Designing an antibody Fv against MLP328

The target was MLP-like protein 328 (MLP328) from Arabidopsis thaliana. The site lay mainly on its strands, with helix and loop residues completing the surface.

Target sequence: MATSGTYVTEVPLKGSAEKHYKRWRSENHLFPDAIGHHIQGVTIHDGEWDSHGAIKIWNYTCDGKPEVFKERREIDDENMAVTFRGLEGHVMEQLKVYDVIFQFIQKSPDDIICKITMIWEKQNDDMPEPSNYMKFVKSLAADMDDHVLKA

Starting Fv: VH: EVQLVQSGAEVKKPGSSVKVSCKASGGTFSSYAIGWVRQAPGQGLEWMGGIIPIFGTADYAQKFQGRVTITADESTTTAYMELSGLTSDDTAVYYCAREPGYWYGMDVWGQGTTVTVSS VL: EIVLTQSPDFQSVTPKEKVTITCRASQSIGSSLHWYQQKPDQPPKLLIKYASQSFSGVPSRFSGSGSGTDFTLTINGLEAEDAGTYYCHQSSSLPYTFGPGTKVDIK

Here is the predicted structure of the unmutated complex.
């Protein structure tokens, strides 16, 4: 049974990689309006909406349960990737390492993929692998697609 | 139904400290924030800081950084605010208030605790 | 930190008239703006959450609007029990901040 690992998946999206990246990089204040059944709120703890190294607090519902999560983000504009590094929250009771990378890659004029990489380590051997959180973040990317297209 | 009940009024001397309790009943204590808001006589509302119990750490307004300590005890569903180095400018009503995380307005308020600082 | 301003500081209003209170943020806060009513010797009460969402049990005469930096609380048909002080509050960025308040009296 693995105590640490890396999940990788790809979510097909439509439109512009740059617009999708901008949403995840800089416009998290739009998430509650866009995908409110998943994300109920996002609050800046430190920095600005678009700052590398900003700390943000997320209020979300996963598997029907409300949760809270604090992350520090890293911005990689060259690769259109944003990394959310887990600091505190319900997920950190299960995991001592929880880093999620969202990378947006243009495949054709109207087709992109969101490559999601989740780097994780369990708090202890009794904790489950974070497959539920991978399912959750995949659904965030997929459900955000329509709202970015309309922007 | 969530309710917040605060400890009683206190009279304090300058230079001392005060610790106000806020007992929560109802709801899921670990998942919502408890904030502390004070109001000096005739003045507006001032956020001092807050805690989400599952984080184990509190956040503070810069004005109070170093003087205020906010804690939570999940086993008793009670939050605490301790303010040190009291001056007459700290005379106020101190409220605790709940919100679901840090995204929602403060939907439940305690009754308030009057702290009077006088020599 | 985000500064909230309110206008006006005070208004005295004839019953049944419309009250308009504005709140302006020093930077964009999306829709993370909340309105409270406070009557003398009472804790504040939440009226409007997230700019425009009426809180449970709040009379329909209260409504909120706006996003970004400019927000409005409207009381459409002021009642005597609506006298009090109204505060805006932002939850977009820590530390939380409140507006200075708008006192509403019945003429």
């Amino acid at each position: 049974m693995a105590t640490s690992g890396t999940y990788v998946t790809e979510v097909p999206l439509k439109g512009s990689a740059e617009k999708h990246y901008k949403r995840w990089r800089s416009e998290n204040h739009l998430f509650p309006d866009a995908i409110g059944h998943h994300i109920q709120g996002v609050t800046i703890h430190d920095g600005e909406w678009d700052s590398h190294g900003a700390i943000k607090i997320w209020n979300y519902t996963c598997d029907g349960k409300p949760e809270v999560f604090k992350e520090r983000r890293e911005i990689d504009d060259e690769n259109m990737a944003v990394t959310f590094r887990g600091l505190e929250g319900h997920v950190m009771e299960q995991l001592k390492v929880y880093d999620v990378i969202f990378q947006f890659i243009q495949k054709s004029p109207d087709d992109i993929i969101c490559k999601i990489t989740m780097i994780w380590e369990k708090q202890n051997d009794d904790m489950p692998e974070p497959s539920n959180y991978m399912k959750f973040v995949k659904s965030l990317a997929a459900d955000m697609d329509d709202h970015v297209l309309k922007a | 139904e969530v309710q917040l009940v605060q400890s009683g009024a206190e009279v304090k001397k300058p230079g001392s400290s005060v610790k106000v309790s806020c007992k929560a009943s109802g709801g899921t204590f670990s998942s919502y924030a408890i904030g502390w808001v004070r109001q000096a006589p005739g003045q507006g509302l001032e956020w001092m800081g807050g805690i989400i119990p599952i984080f184990g750490t509190a956040d503070y307004a810069q004005k109070f950084q170093g003087r205020v300590t906010i804690t939570a005890d999940e086993s008793t569903t009670t939050a605490y605010m301790e303010l040190s180095g009291l001056t007459s400018d700290d005379t106020a009503v101190y409220y605790c208030a709940r919100e679901p995380g840090y995204w929602y307005g403060m939907d439940v308020w305690g009754q308030g605790t009057t702290v009077t600082v006088s020599s | 930190e985000i500064v909230l301003t309110q206008s006006p500081d005070f208004q005295s209003v004839t019953p049944k008239e419309k009250v308009t209170i504005t709140c302006r943020a020093s930077q964009s806060i999306g829709s993370s703006l909340h309105w409270y009513q406070q009557k003398p010797d009472q804790p504040p009460k939440l009226l409007i959450k997230y700019a425009s969402q009426s809180f449970s049990g709040v009379p329909s005469r209260f409504s909120g609007s706006g996003s970004g930096t400019d927000f409005t609380l409207t009381i459409n048909g002021l009642e005597a029990e609506d006298a009090g002080t109204y505060y805006c509050h932002q939850s977009s960025s820590l530390p939380y901040t409140f507006g200075p308040g708008t006192k509403v009296d019945i003429k």

Numbering is sequential along each chain; antibody residues are marked VH or VL. At the start, VL Ser92 and Leu94 in CDR-L3 paired backbone to backbone with target Ile44, while CDR-H2 covered a patch around target Val68. Every structure and outcome here was computed by a prediction model, and none was measured in an assay.

1. The first candidate combined VH Phe55→Trp, Pro100→Gly and Gly101→Asp. The CDR-H2 phenylalanine had rested on target Ile57, Val68, Lys70, Glu88 and Gly89, while the two CDR-H3 residues grazed target Asn59. The predicted effect was strongly negative, and the starting design remained the current lead. No reliable pose emerged. The indole may have been too large for that patch, although the loop changes could have contributed.

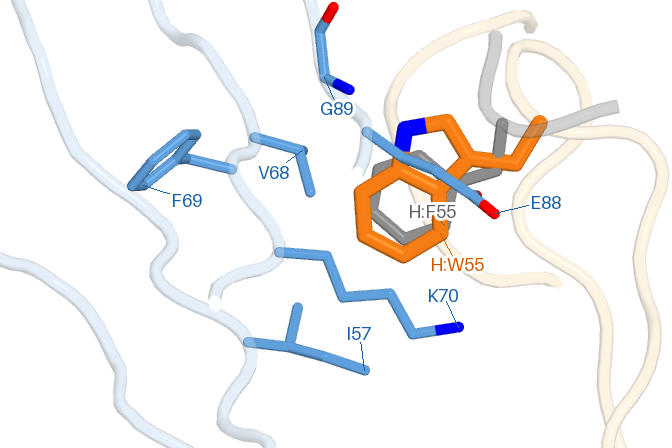
VH Phe55→Trp near target Ile57, Val68 and Lys70, with the old side chain gray, the new one orange and target residues blue. These views use one predicted model apiece and draw its polar contacts as dashes; only those that persist from model to model count as bonds in the text.

2. VH Pro100→Gly and Gly101→Asp, both beside target Asn59, were next joined by VH Tyr104→Phe, where the tyrosine had no stable contact. This candidate came out behind in the prediction. The pose shifted: VH Phe104 met target Thr43 and Asn59, and VL Tyr96 reached Thr43, but VH Tyr102 lost its hold on target Thr43 and Ile57. That was perhaps a poor exchange.

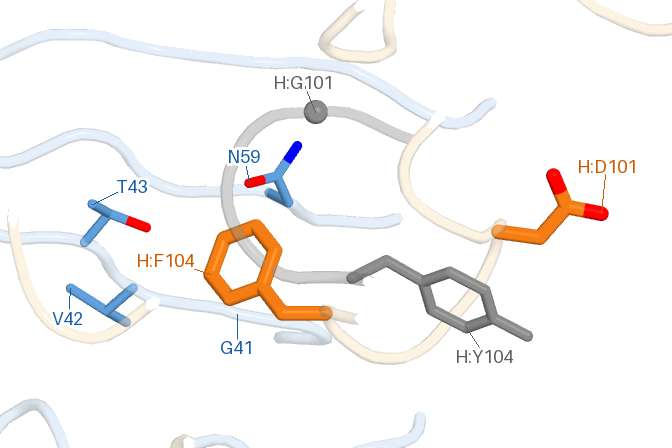
VH Tyr104→Phe and Gly101→Asp with target Gly41, Val42, Thr43 and Asn59.

3. The same two changes near target Asn59, VH Pro100→Gly and Gly101→Asp, were tried with VH Ser30→Arg, at a CDR-H1 position that had no partner. The calculation favored this candidate, and all three changes entered the current lead. VH Arg30 formed a salt bridge with target Glu93, VH Ser31 hydrogen-bonded to target His90, and VH Tyr104 met target Pro32 and Gln40, although VH Tyr102 again lost its contacts. The charge pair was the likeliest help, since neither new CDR-H3 residue engaged the target, but it was not tested alone.

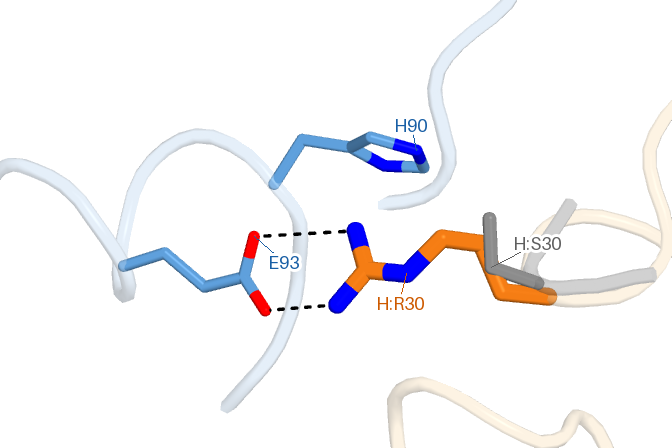
VH Ser30→Arg with target His90 and Glu93.

4. VH Arg30→Ser removed the partner of target Glu93, while VL Ser92→Tyr replaced a residue whose backbone paired with target Ile44. The candidate fell far behind in the prediction and could not be placed with confidence. Besides the missing charge, a bulky ring may have disturbed the close approach that backbone pairing needs.

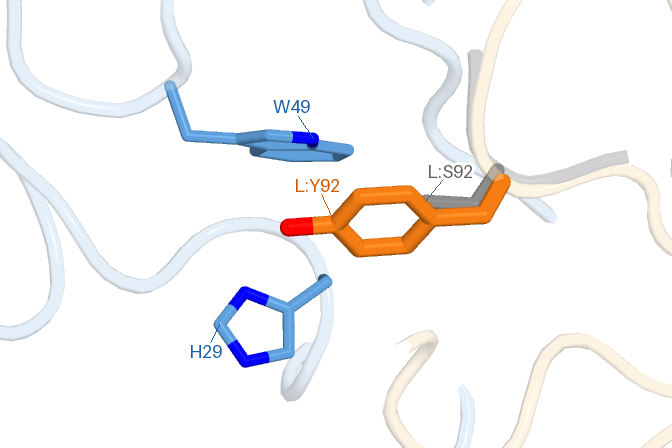
VL Ser92→Tyr with target His29 and Trp49.

5. VH Arg30→Ser, again removing the bridge to target Glu93, was paired with VH Asp101→Tyr, where the aspartate had no lasting contact. The calculation disfavored the pair. The tyrosine lay against target Pro66 and the serine found no partner, which suggested that the added packing could not replace the salt bridge.

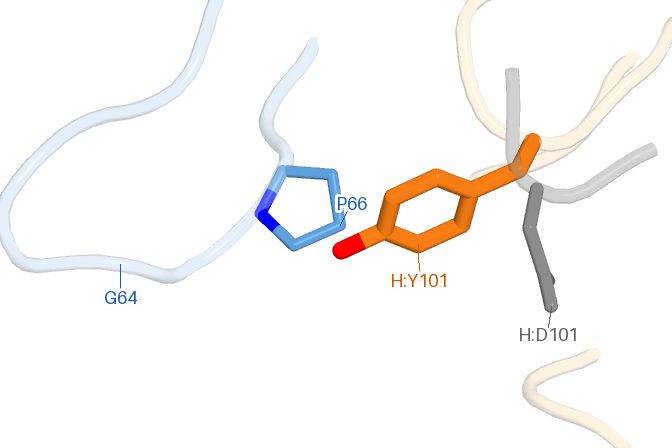
VH Asp101→Tyr with target Gly64 and Pro66.

6. This candidate carried VH Gly50→Trp, Glu99→Tyr and Trp103→Phe with VL Ser32→Tyr and Ser93→Arg. Of the old residues, VH Trp103 touched target Asn59 and VL Ser93 brushed target Thr43 and Ile44; the others were unengaged. The predicted effect was positive, and all five were kept. VL Arg93 lay against target Ile44, bonded to the Gly47 backbone and paired with Glu48. VL Tyr32 hydrogen-bonded to the backbone of target His29 and Val42, and VH Phe103 covered target Ile57, Trp58 and Asn59. VH Trp50 only grazed the target, and VH Tyr99 stayed clear. The longer VL side chains plausibly helped by reaching polar groups that serine could not, though the credit could not be divided.

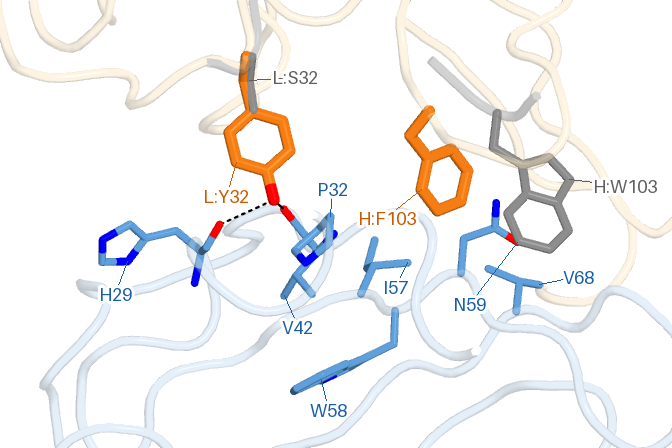
VH Trp103→Phe and VL Ser32→Tyr, with the old binder laid onto the new pose, near target His29, Val42, Ile57 and Asn59.

7. VH Phe103→Trp, over target Ile57, Trp58 and Asn59, was combined with VL Ser31→Arg, at an unengaged CDR-L1 position. The prediction was essentially unchanged, so the current lead stood. The tryptophan spread more widely and hydrogen-bonded to target Asn59 and the Gly41 backbone, while the arginine only brushed target Asp33. VH Tyr104 lost its packing against target Gln40, possibly offsetting the gains.

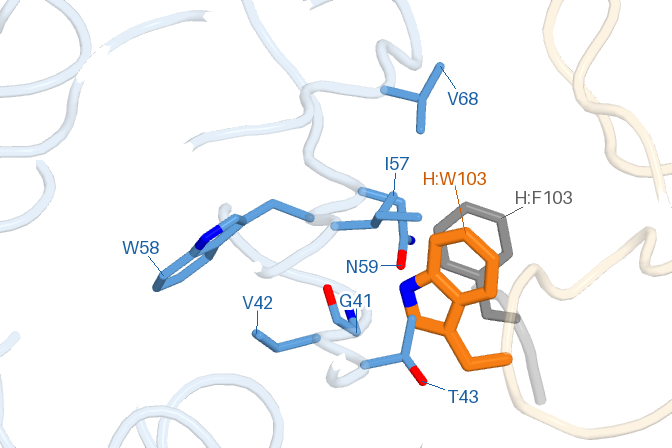
VH Phe103→Trp with target Gly41 to Thr43, Ile57 to Asn59 and Val68.

8. VH Asp59→Glu lengthened a CDR-H2 side chain that hydrogen-bonded to target His45. Its predicted effect was negative. The glutamate kept that bond and even gained a salt bridge with target Lys70, but among other rearrangements VH Phe55 lost target Phe69 and VH Tyr104 lost target Gln40. Fitting the extra methylene may have unsettled the rest of the interface.

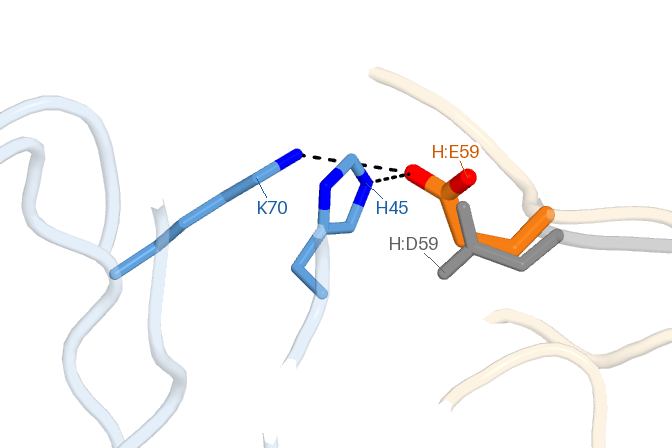
VH Asp59→Glu with target His45 and Lys70.

9. VH Tyr104→Gln and VL Tyr32→Trp replaced two tyrosines that bonded to the target backbone, the first at Gln40 and the second at His29 and Val42. The candidate came out level and was not adopted. The glutamine scarcely reached target Gln40, the tryptophan settled on target Pro32 and Gly41, and VH Thr57 gained a hydrogen bond to target Glu88. The new contacts apparently balanced those lost.

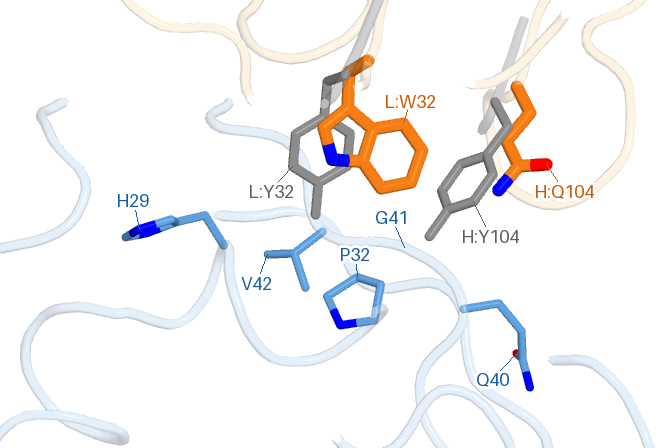
VL Tyr32→Trp and VH Tyr104→Gln with target His29, Pro32 and Gln40 to Val42.

10. VH Tyr104→Trp changed the ring lying on target Gln40, and VL Ser31→Arg again replaced the unengaged serine. This pair came out ahead in the prediction and became the current lead. The tryptophan preserved both the packing and the backbone hydrogen bond at target Gln40, and this time the arginine made a salt bridge with target Asp33. That bridge, absent in candidate 7, was a plausible source of the gain, though the larger ring may have shared in it.

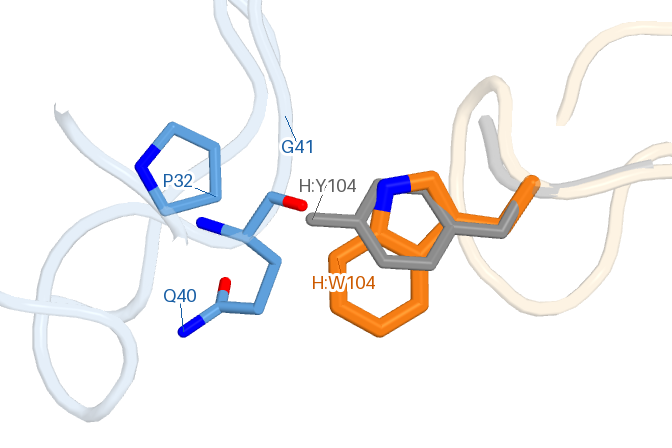
VH Tyr104→Trp with target Pro32, Gln40 and Gly41.

11. VH Asp101→Pro altered a CDR-H3 residue with no regular target partner. The calculation registered little difference, and the aspartate stayed. The proline grazed target Asn59 and the VH Phe103 backbone bonded to that residue, while VH Ile52 lost target Val68. Being peripheral probably let this position accept a stiffer residue.

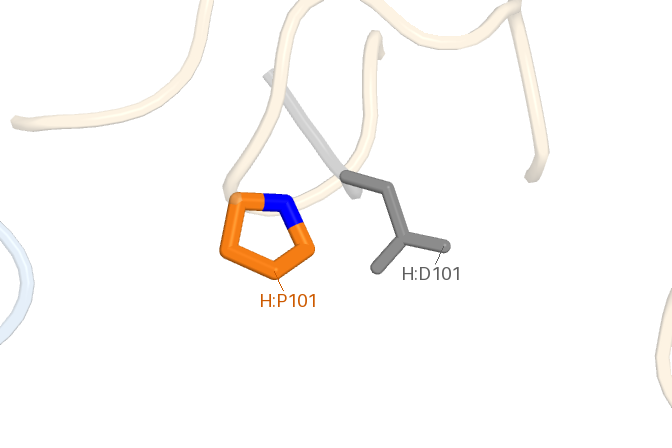
VH Asp101→Pro, with no target residue close enough to be drawn.

12. VH Gly100→Ala and Phe103→Lys came with VL Gly30→Ser. Neither glycine had a stable contact, but the phenylalanine by then covered target Gly41 to Thr43 and Ile57 to Asn59. The predicted effect was neutral, and nothing was carried forward. The lysine retained only target Gly41, while VL Ser30 touched target His29 and VL Tyr32 regained its bond to that residue's backbone. Those gains may have compensated, but the contacts did not fully explain why losing so much packing cost so little.

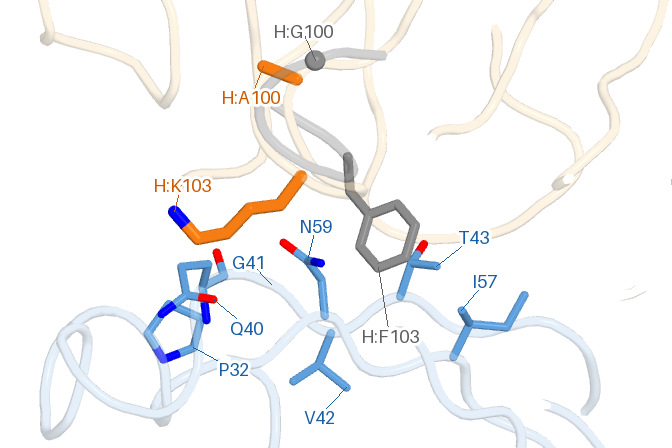
VH Phe103→Lys and Gly100→Ala with target Pro32, Gln40 to Thr43, Ile57 and Asn59.

13. VL Ser91→Tyr enlarged a CDR-L3 residue whose backbone bonded to target Thr43. It was probably disfavored by the calculation, and the current lead stood. The backbone bond survived and VH gained contacts with target Pro66 and Gly36, but VL Tyr32 lost its bond to target Val42. The ring added no contact of its own and may have displaced its neighbours.

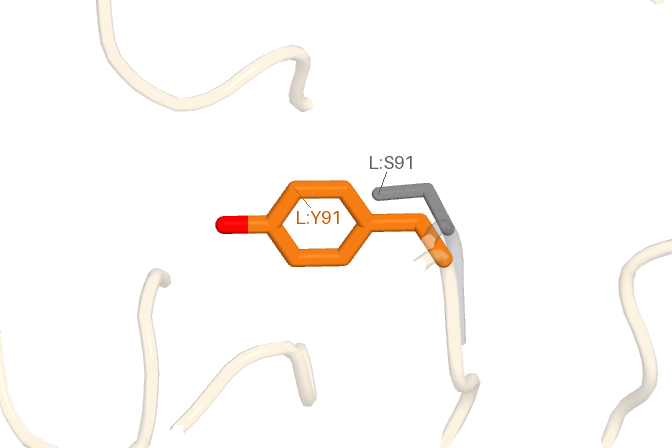
VL Ser91→Tyr, with no target residue within drawing distance.

14. VH Ser31→Thr added a methyl group to a residue that hydrogen-bonded to target His90. The prediction hardly moved, so the serine was retained. Threonine kept the bond and also leaned on the histidine, and VH Tyr102 reached target Pro66. The shared hydroxyl presumably did the same job in both residues.

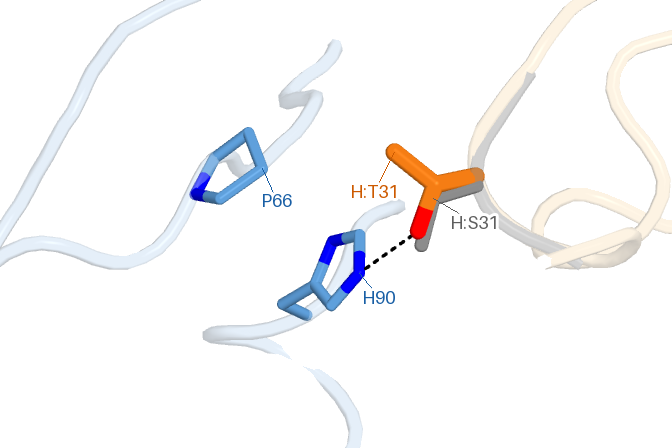
VH Ser31→Thr with target Pro66 and His90.

15. VH Asp59→Glu and Phe103→Lys were combined with VL Gly30→Ser. The aspartate had bonded to target His45, the phenylalanine had spanned the strands around target Thr43 and Ile57, and the glycine had no partner. The candidate came out behind in the prediction. The glutamate again bridged to target Lys70 and the serine touched target His29, while the lysine made only a backbone bond with target Gln40. Comparison with candidates 8 and 12 pointed to the glutamate as the likelier cause.

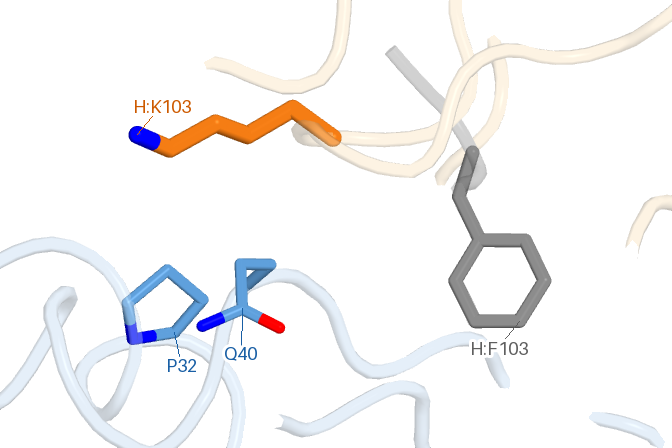
VH Phe103→Lys, with the old binder laid onto the new pose, near target Pro32 and Gln40.

The best design was candidate 10, which had a confidently modelled interface and stood far ahead of the start in the prediction. It carried VH Arg30, Trp50, Tyr99, Gly100, Asp101, Phe103 and Trp104, with VL Arg31, Tyr32 and Arg93.

Final Fv: VH: EVQLVQSGAEVKKPGSSVKVSCKASGGTFRSYAIGWVRQAPGQGLEWMGWIIPIFGTADYAQKFQGRVTITADESTTTAYMELSGLTSDDTAVYYCARYGDYFWGMDVWGQGTTVTVSS VL: EIVLTQSPDFQSVTPKEKVTITCRASQSIGRYLHWYQQKPDQPPKLLIKYASQSFSGVPSRFSGSGSGTDFTLTINGLEAEDAGTYYCHQSSRLPYTFGPGTKVDIK

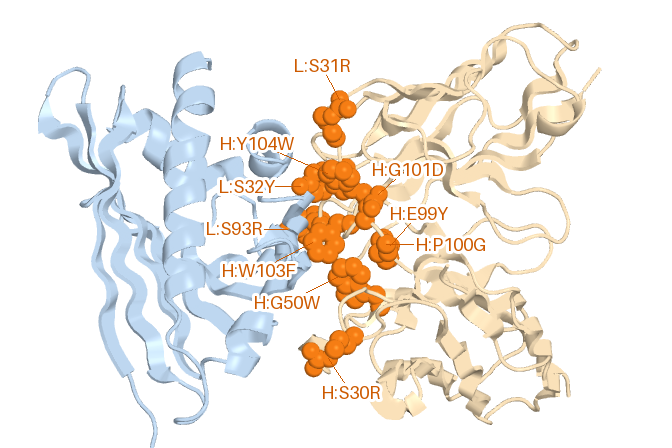
The final complex, with the target pale blue, the binder pale orange and side chains that differ from the start as orange spheres.

The predictions favored a binder that met the target's acidic residues with arginines: VH 30 for Glu93, VL 31 for Asp33 and VL 93 for Glu48, although each arrived alongside other changes. They also favored keeping the CDR-L3 backbone against target Thr43 and Ile44, with small serines at VL 91 and 92, and a short aspartate at VH 59 for target His45. Aromatics supplied much of the remaining contact, with VH Phe55 on the patch around target Val68, VH Phe103 across the strands, VH Trp104 on target Gln40 and VL Tyr32 on target Val42.

There was latitude at VH 31 and 101 and, in combination with other changes, at VH 103. The predictions argued against glutamate at VH 59 and probably tyrosine at VL 91. On the evidence of combined changes only, they also argued against tryptophan at VH 55, tyrosine at VL 92 and giving up VH Arg30.